Researcher: The target is the PduH protein from Mycobacteriaceae: MSRDKGPTRPVIVVASVAAGPIEDAVLAGIEEEGVPFVVDRDVDRAEGADAAALARVAALRSPLGVGVGIDAAQGICVQPEKVADPMADLMSPPGAGAETARVLGHDAARICVGLPLKGAGRRGT

The starting minibinder has 69 residues: SVSAEEFLRGIREAHRILRERFGMRPDEGKYERLEDPEVRRRFLAYLRENHPDVYRVVMAFLEWREARR

The two are predicted to dock like this:
Amino acid sequence: MSRDKGPTRPVIVVASVAAGPIEDAVLAGIEEEGVPFVVDRDVDRAEGADAAALARVAALRSPLGVGVGIDAAQGICVQPEKVADPMADLMSPPGAGAETARVLGHDAARICVGLPLKGAGRRGT
Amino acid sequence: SVSAEEFLRGIREAHRILRERFGMRPDEGKYERLEDPEVRRRFLAYLRENHPDVYRVVMAFLEWREARR
Repeated sequence: MSRDKGPTRPVIVVASVAAGPIEDAVLAGIEEEGVPFVVDRDVDRAEGADAAALARVAALRSPLGVGVGIDAAQGICVQPEKVADPMADLMSPPGAGAETARVLGHDAARICVGLPLKGAGRRGT
Repeated sequence: SVSAEEFLRGIREAHRILRERFGMRPDEGKYERLEDPEVRRRFLAYLRENHPDVYRVVMAFLEWREARR
């Protein structure tokens, strides 16, 4: 029977429409926290998929329970599987830059591990 | 092979050890501290001797990274 899922290795799934400096920055952030990842281009086929929709699908596929979505406009969303709604502190609009993207990569890994987030900013501060 | 839960526990412990014994700031990524090869060598030796389960998890990550090139 052929396998229809990705590897069983504990990875964050990054559903990203295209390679580029934003994607590179997100991946660097995840790697810098010591968590492996895979990049999935196949989810870009979903009609109307923005970063949040891509991230949700990626989270469901991730053995670590975290997905990242990077859409065609280069918006970013980090989505924990067990959180139903997208979290504003884990999203970046298009144009926020590579530094912001790298911090979101760190935070995707930190969610898996249970560490304090770097760039979420304190809500209510 | 290492389960997801075992992997995550090992990574949490690695982060704690880097903060407590190897000067990693709370806002640093783990492998930013380990960019210095001497720090990396001492850290891995310490894990190998004192925290073999954590060592195994960190080595699994490093092997994944090596395979990526």

Where do they meet?

Modeller: Binder helix 1 lies against a largely nonpolar patch including target L64, V113 and L115. Helix 2 makes a backbone hydrogen bond with target E32, and helix 4 covers target E31 and G34 through F37. All structures and outcomes here come from computation, not experiment.

Researcher: With the start as our template, what does W64K do?

Modeller: It is predicted to destabilize the complex greatly. Binder W64 rests on target P36 and F37, while the lysine variant has no reliable placement. A flexible, charged chain probably cannot replace that broad ring.

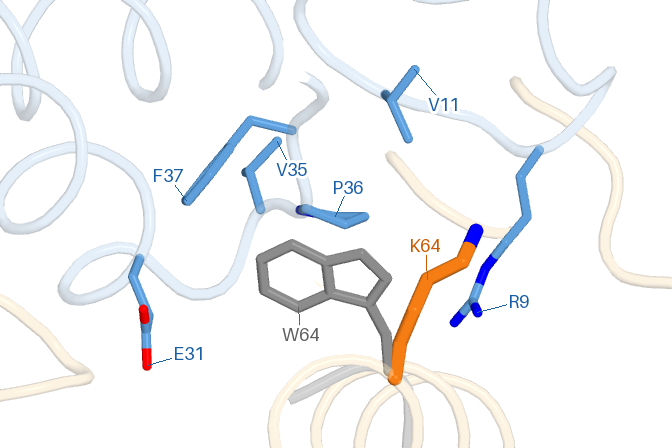
W64K overlaid on the earlier pose, with the old side chain gray, the new one orange and target residues, including P36 and F37, blue. Only one of the repeated predictions is pictured each time, with dashes for its possible hydrogen bonds; the description keeps to bonds found in a majority of the models.

Researcher: And L8G+Y31R?

Modeller: That design is a poorer predicted binder. Binder L8 nestles against target L64, C112 and V113, whereas glycine only grazes V113. Binder R31 adds a salt bridge to target E32, but the lost packing, perhaps with a looser helix, seems to outweigh it.

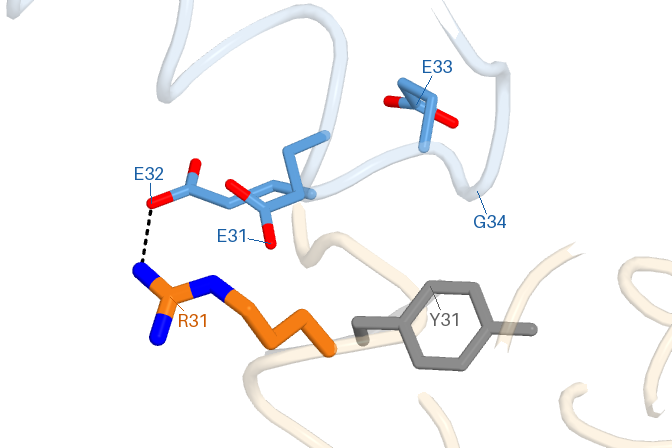
Y31R beside target E31 through G34.

Researcher: What about F61L?

Modeller: It is predicted to bind far worse. Binder F61 spans target E31, G34, V35 and P36, and with leucine no dependable binding arrangement emerges. This stretch may need a flat ring.

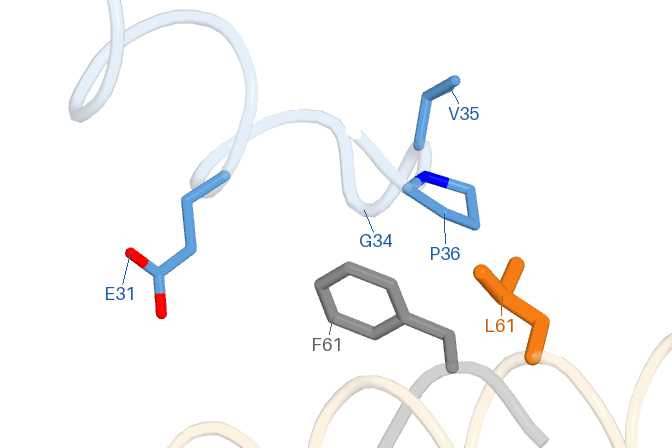
F61L with target E31, G34, V35 and P36.

Researcher: How does L8I fare?

Modeller: It is superior by the score and becomes the template. Isoleucine meets the same target residues, L64, C112 and V113, while binder R12 loses its packing on V113. The branched shape may fit better, but the contacts don't explain the gain.

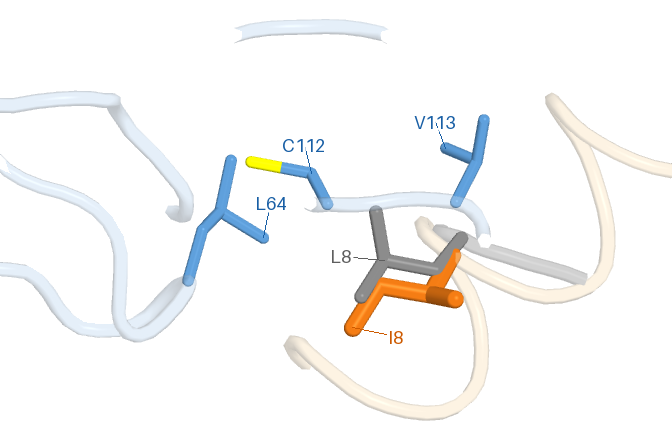
L8I with target L64, C112 and V113.

Researcher: What does E35R do?

Modeller: Predicted binding is about the same, so the template stays. Binder E35 has no lasting contact, and arginine merely brushes target E32. Binder R65 gains a salt bridge to target E31, while binder W64 loses touch with target R9.

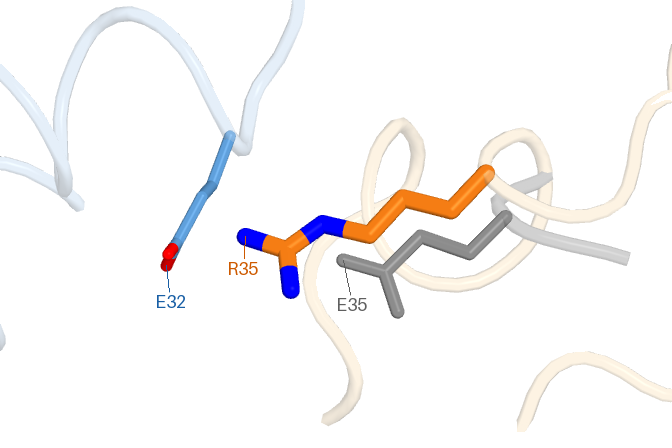
E35R near target E32.

Researcher: And I11T+K30L?

Modeller: The pair is predicted to stabilize the complex and is carried forward. Binder T11 still sits against target V113. Binder L30 keeps the backbone bond to target E32 and packing on E33, trading lysine's hydrogen bond to E33 for contact with G34. Binder F7 gains target L64, while binder I8 loses V113. Neither change can be credited alone.

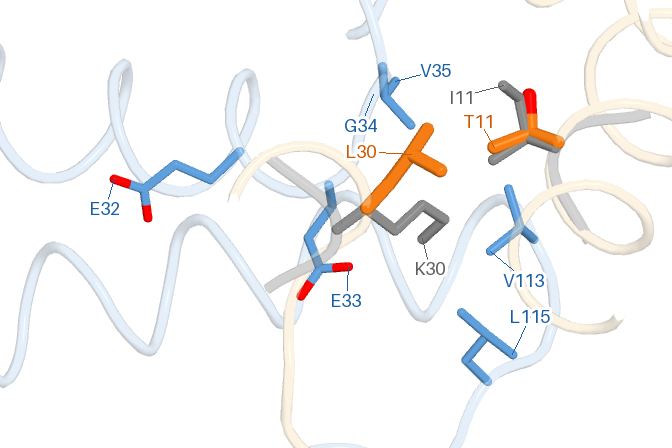
I11T+K30L with target E32, E33, G34 and V113.

Researcher: What happens with R68V?

Modeller: It is roughly neutral by the score and is not kept. Valine gives up binder R68's salt bridge to target E31 and its packing on F37, suggesting that those contacts contribute little.

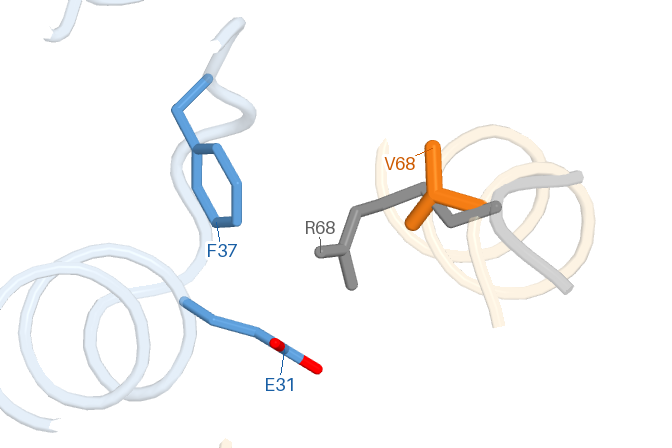
R68V with target E31 and F37.

Researcher: How about D27T+Y31E+F61M?

Modeller: This is computed to be highly unfavorable. Binder positions 27 and 31 keep their backbone bonds, but M61 retains only target G34 from the ring's footprint. That loss is a plausible cause, though the new glutamate also sits by an acidic stretch of the target.

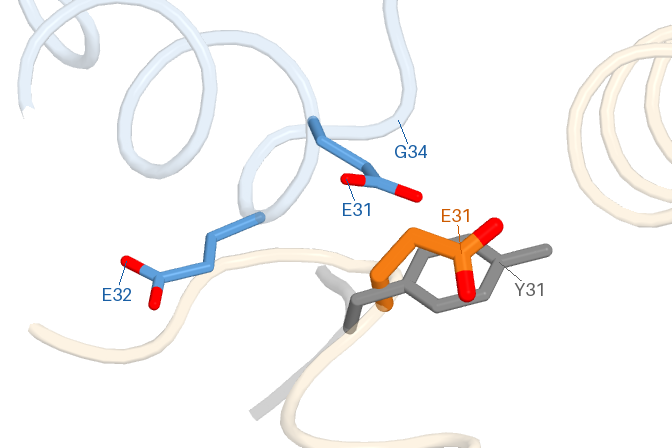
Y31E beside target E31, E32 and G34.

Researcher: And V2S+P26I?

Modeller: It is far inferior by the score. Binder loop residues V2 and P26 only skim target P10 and R110, respectively, yet the variant cannot be placed with confidence. Such light contacts don't explain it; proline may hold its loop in shape.

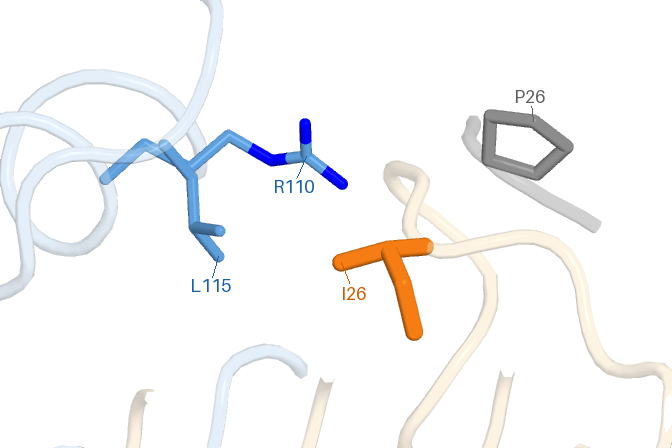
P26I overlaid on the earlier pose, near target R110 and L115.

Researcher: What of R12M+D27T+L30K?

Modeller: It is predicted to bind much worse. In the template, binder R12, D27 and L30 form hydrogen bonds with target V113, K118 and E32, respectively; the variant's position is uncertain. Methionine cannot supply arginine's bond to the target backbone, and L30K undoes part of a favorable pair, so several causes are possible.

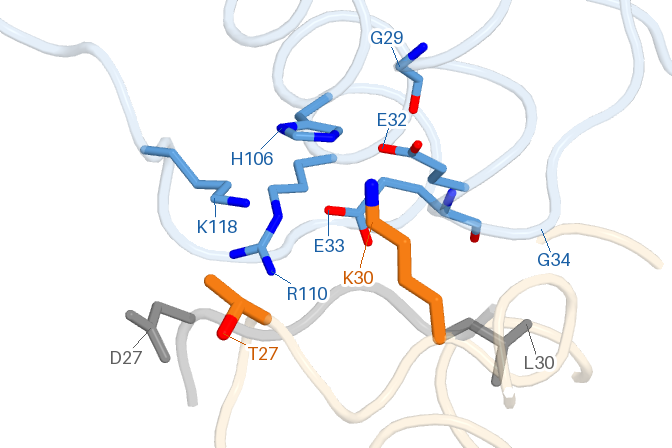
D27T+L30K overlaid on the earlier pose, with target E32, E33, R110 and K118.

Researcher: What does Y31W do?

Modeller: Predicted stability is essentially unchanged, and tyrosine stays. Both rings lean on target E32 and keep the backbone bond to it. Added contacts elsewhere, including a salt bridge from binder E32 to target R102, bring no clear benefit.

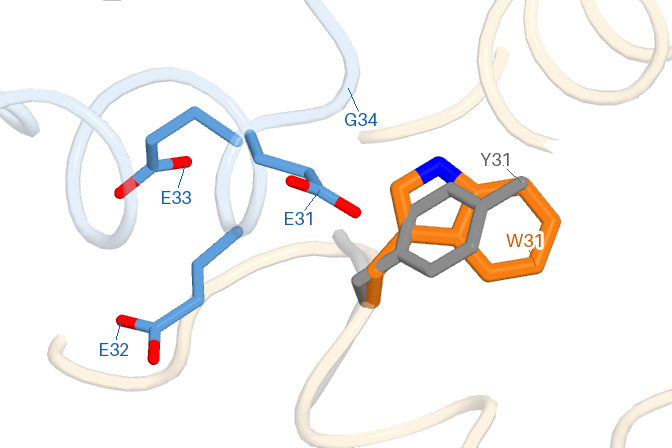
Y31W beside target E31 through G34.

Researcher: And F7L+I8F+Y31K?

Modeller: That is a much poorer predicted binder. Binder L7 loses target P10 and V35, and binder F61 slips off target P36. Binder F8 reaches target C112 and binder K31 forms a salt bridge with target E31, but these apparently cannot offset the lost packing.

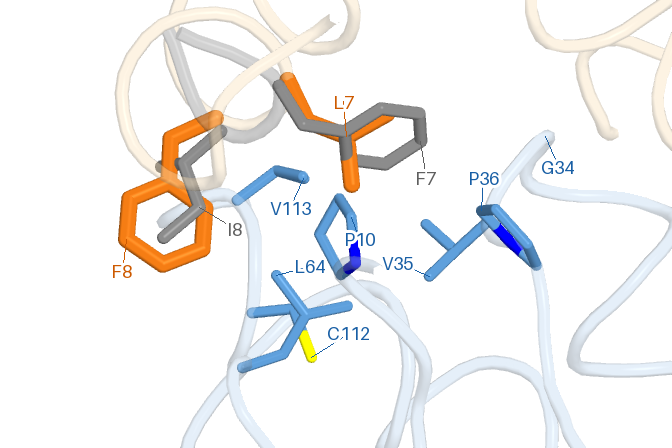
F7L+I8F with target P10, V35, P36, L64 and C112.

Researcher: How does A4L+W64I fare?

Modeller: It is predicted to destabilize the complex severely, leaving no trustworthy pose. Removing binder W64's ring from target P36 and F37 may suffice, as W64K suggests. Leucine could also crowd the spot where binder A4 lightly meets target P10, P63 and L64.

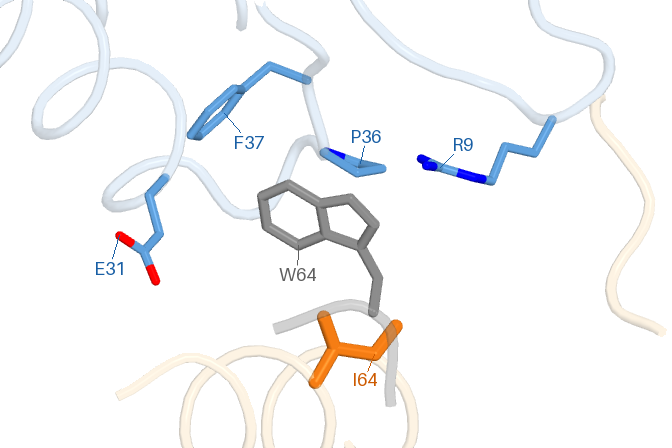
W64I with target R9, E31, P36 and F37.

Researcher: What about F7N?

Modeller: It is computed to be unfavorable. Asparagine keeps binder F7's contacts with target P10 and L64 but loses V35 and P36. A small polar amide is probably a poor match for this nonpolar surface.

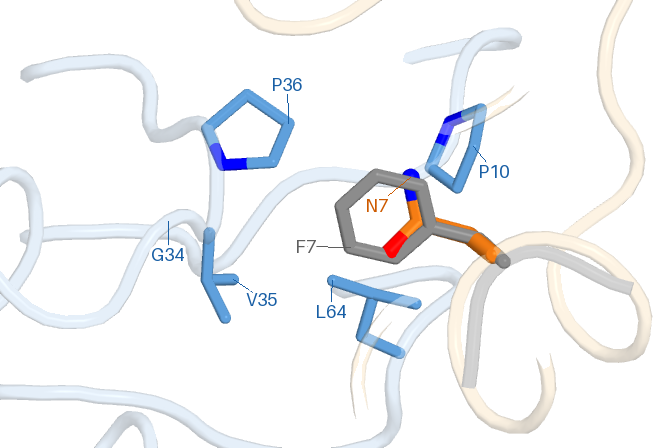
F7N with target P10, V35, P36 and L64.

Researcher: And H15N+R19I+E35R?

Modeller: This design is predicted to bind better and becomes the template. Binder N15 stays against target L115 but loses histidine's hydrogen bond to target E33. Binder position 19 has no persistent contact either way. Binder R35 now forms a salt bridge with target E32, despite lying near the positive target R102. E35R alone is neutral on an earlier template, so the gain may depend on context or on its companions.

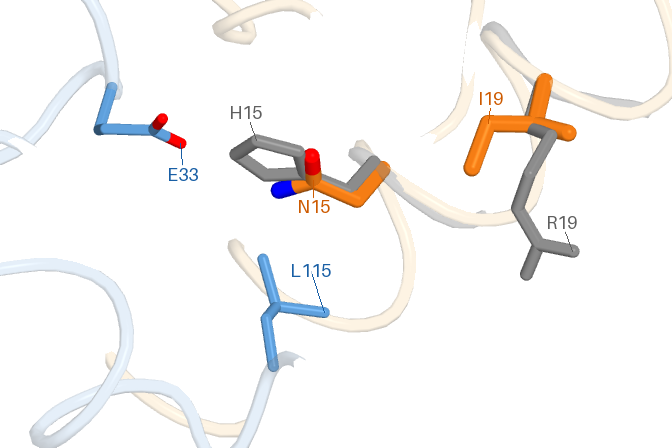
H15N+R19I with target E33 and L115.

Researcher: What happens with Y31R+W64I?

Modeller: It is greatly inferior by the score. Binder I64 lets go of target P36 and F37, binder R31 exchanges target E31 and E32 for G34, and the binder shifts position. Losing tryptophan is again the likely main cause, although the arginine may contribute.

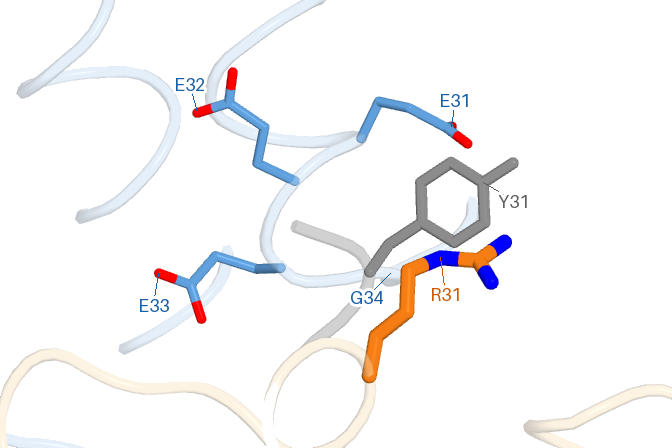
Y31R near target E31 through G34.

Researcher: And F61L+R68Y?

Modeller: The pair is computed to be strongly unfavorable. Binder L61 only grazes target G34, and binder L30 loses its backbone bond to target E32. Binder Y68 keeps target F37 and adds E31, but a ring there apparently cannot replace the one at 61.

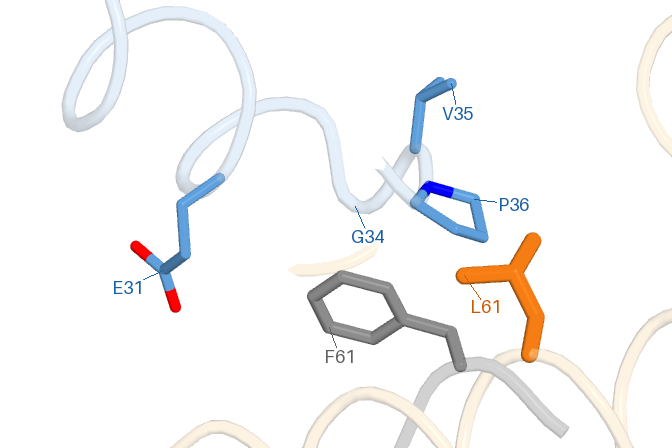
F61L beside target E31, G34, V35 and P36.

Researcher: How about F7M+D27H?

Modeller: It is predicted to bind worse. Binder M7 keeps target P10, P36 and L64 but misses V35. Binder H27 loses the backbone hydrogen bond to target K118, only brushing it and R110. Either loss could matter.

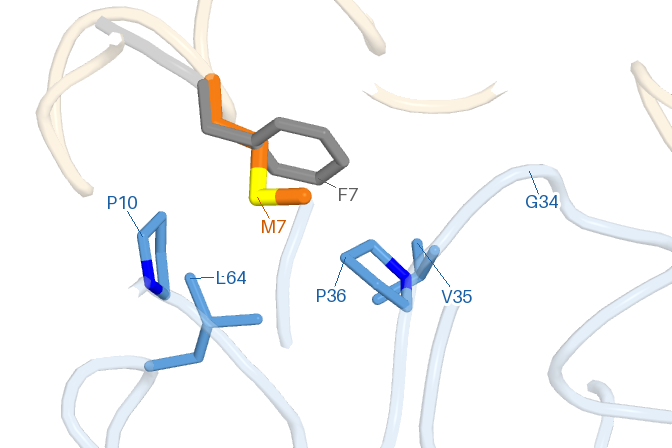
F7M with target P10, V35, P36 and L64.

Researcher: Which design is best overall?

Modeller: The one carrying L8I+I11T+H15N+R19I+K30L+E35R, a far better predicted binder than the start, with a confidently modelled interface: SVSAEEFIRGTREANRILIERFGMRPDEGLYERLRDPEVRRRFLAYLRENHPDVYRVVMAFLEWREARR

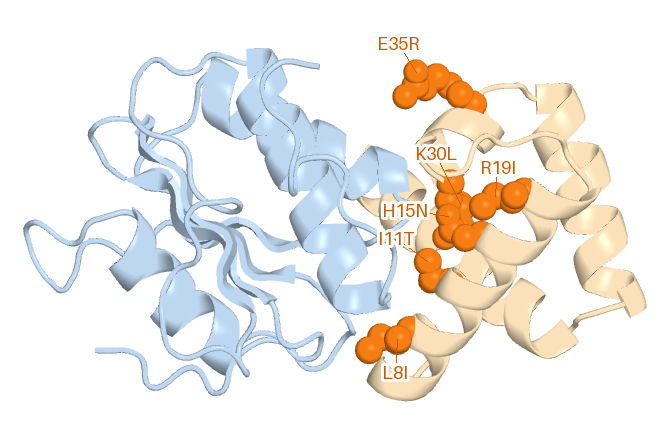
The final complex, with the target pale blue, the binder pale orange and side chains that differ from the start as orange spheres.

Researcher: So what does this target want from a binder?

Modeller: The predictions favor aromatic rings around target P36: phenylalanine at binder positions 7 and 61, and tryptophan at 64. Along helix 1, they favor I8 against target L64, with binder T11 and R12 at target V113 and binder N15 at target L115. The preferred design also has backbone hydrogen bonds from binder positions 26 and 27 to target R110 and K118, and from binder 30 through 32 to target E32, which pairs with binder R35. Several of these residues are supported only in combination.

Binder position 31 accepts tyrosine or tryptophan, and 68 tolerates valine. The predictions argue against nonaromatic replacements at 7, 61 and 64 and, less certainly, against glycine at 8 or replacing binder P26 or R12. Extra salt bridges do not appear to make up for lost nonpolar packing.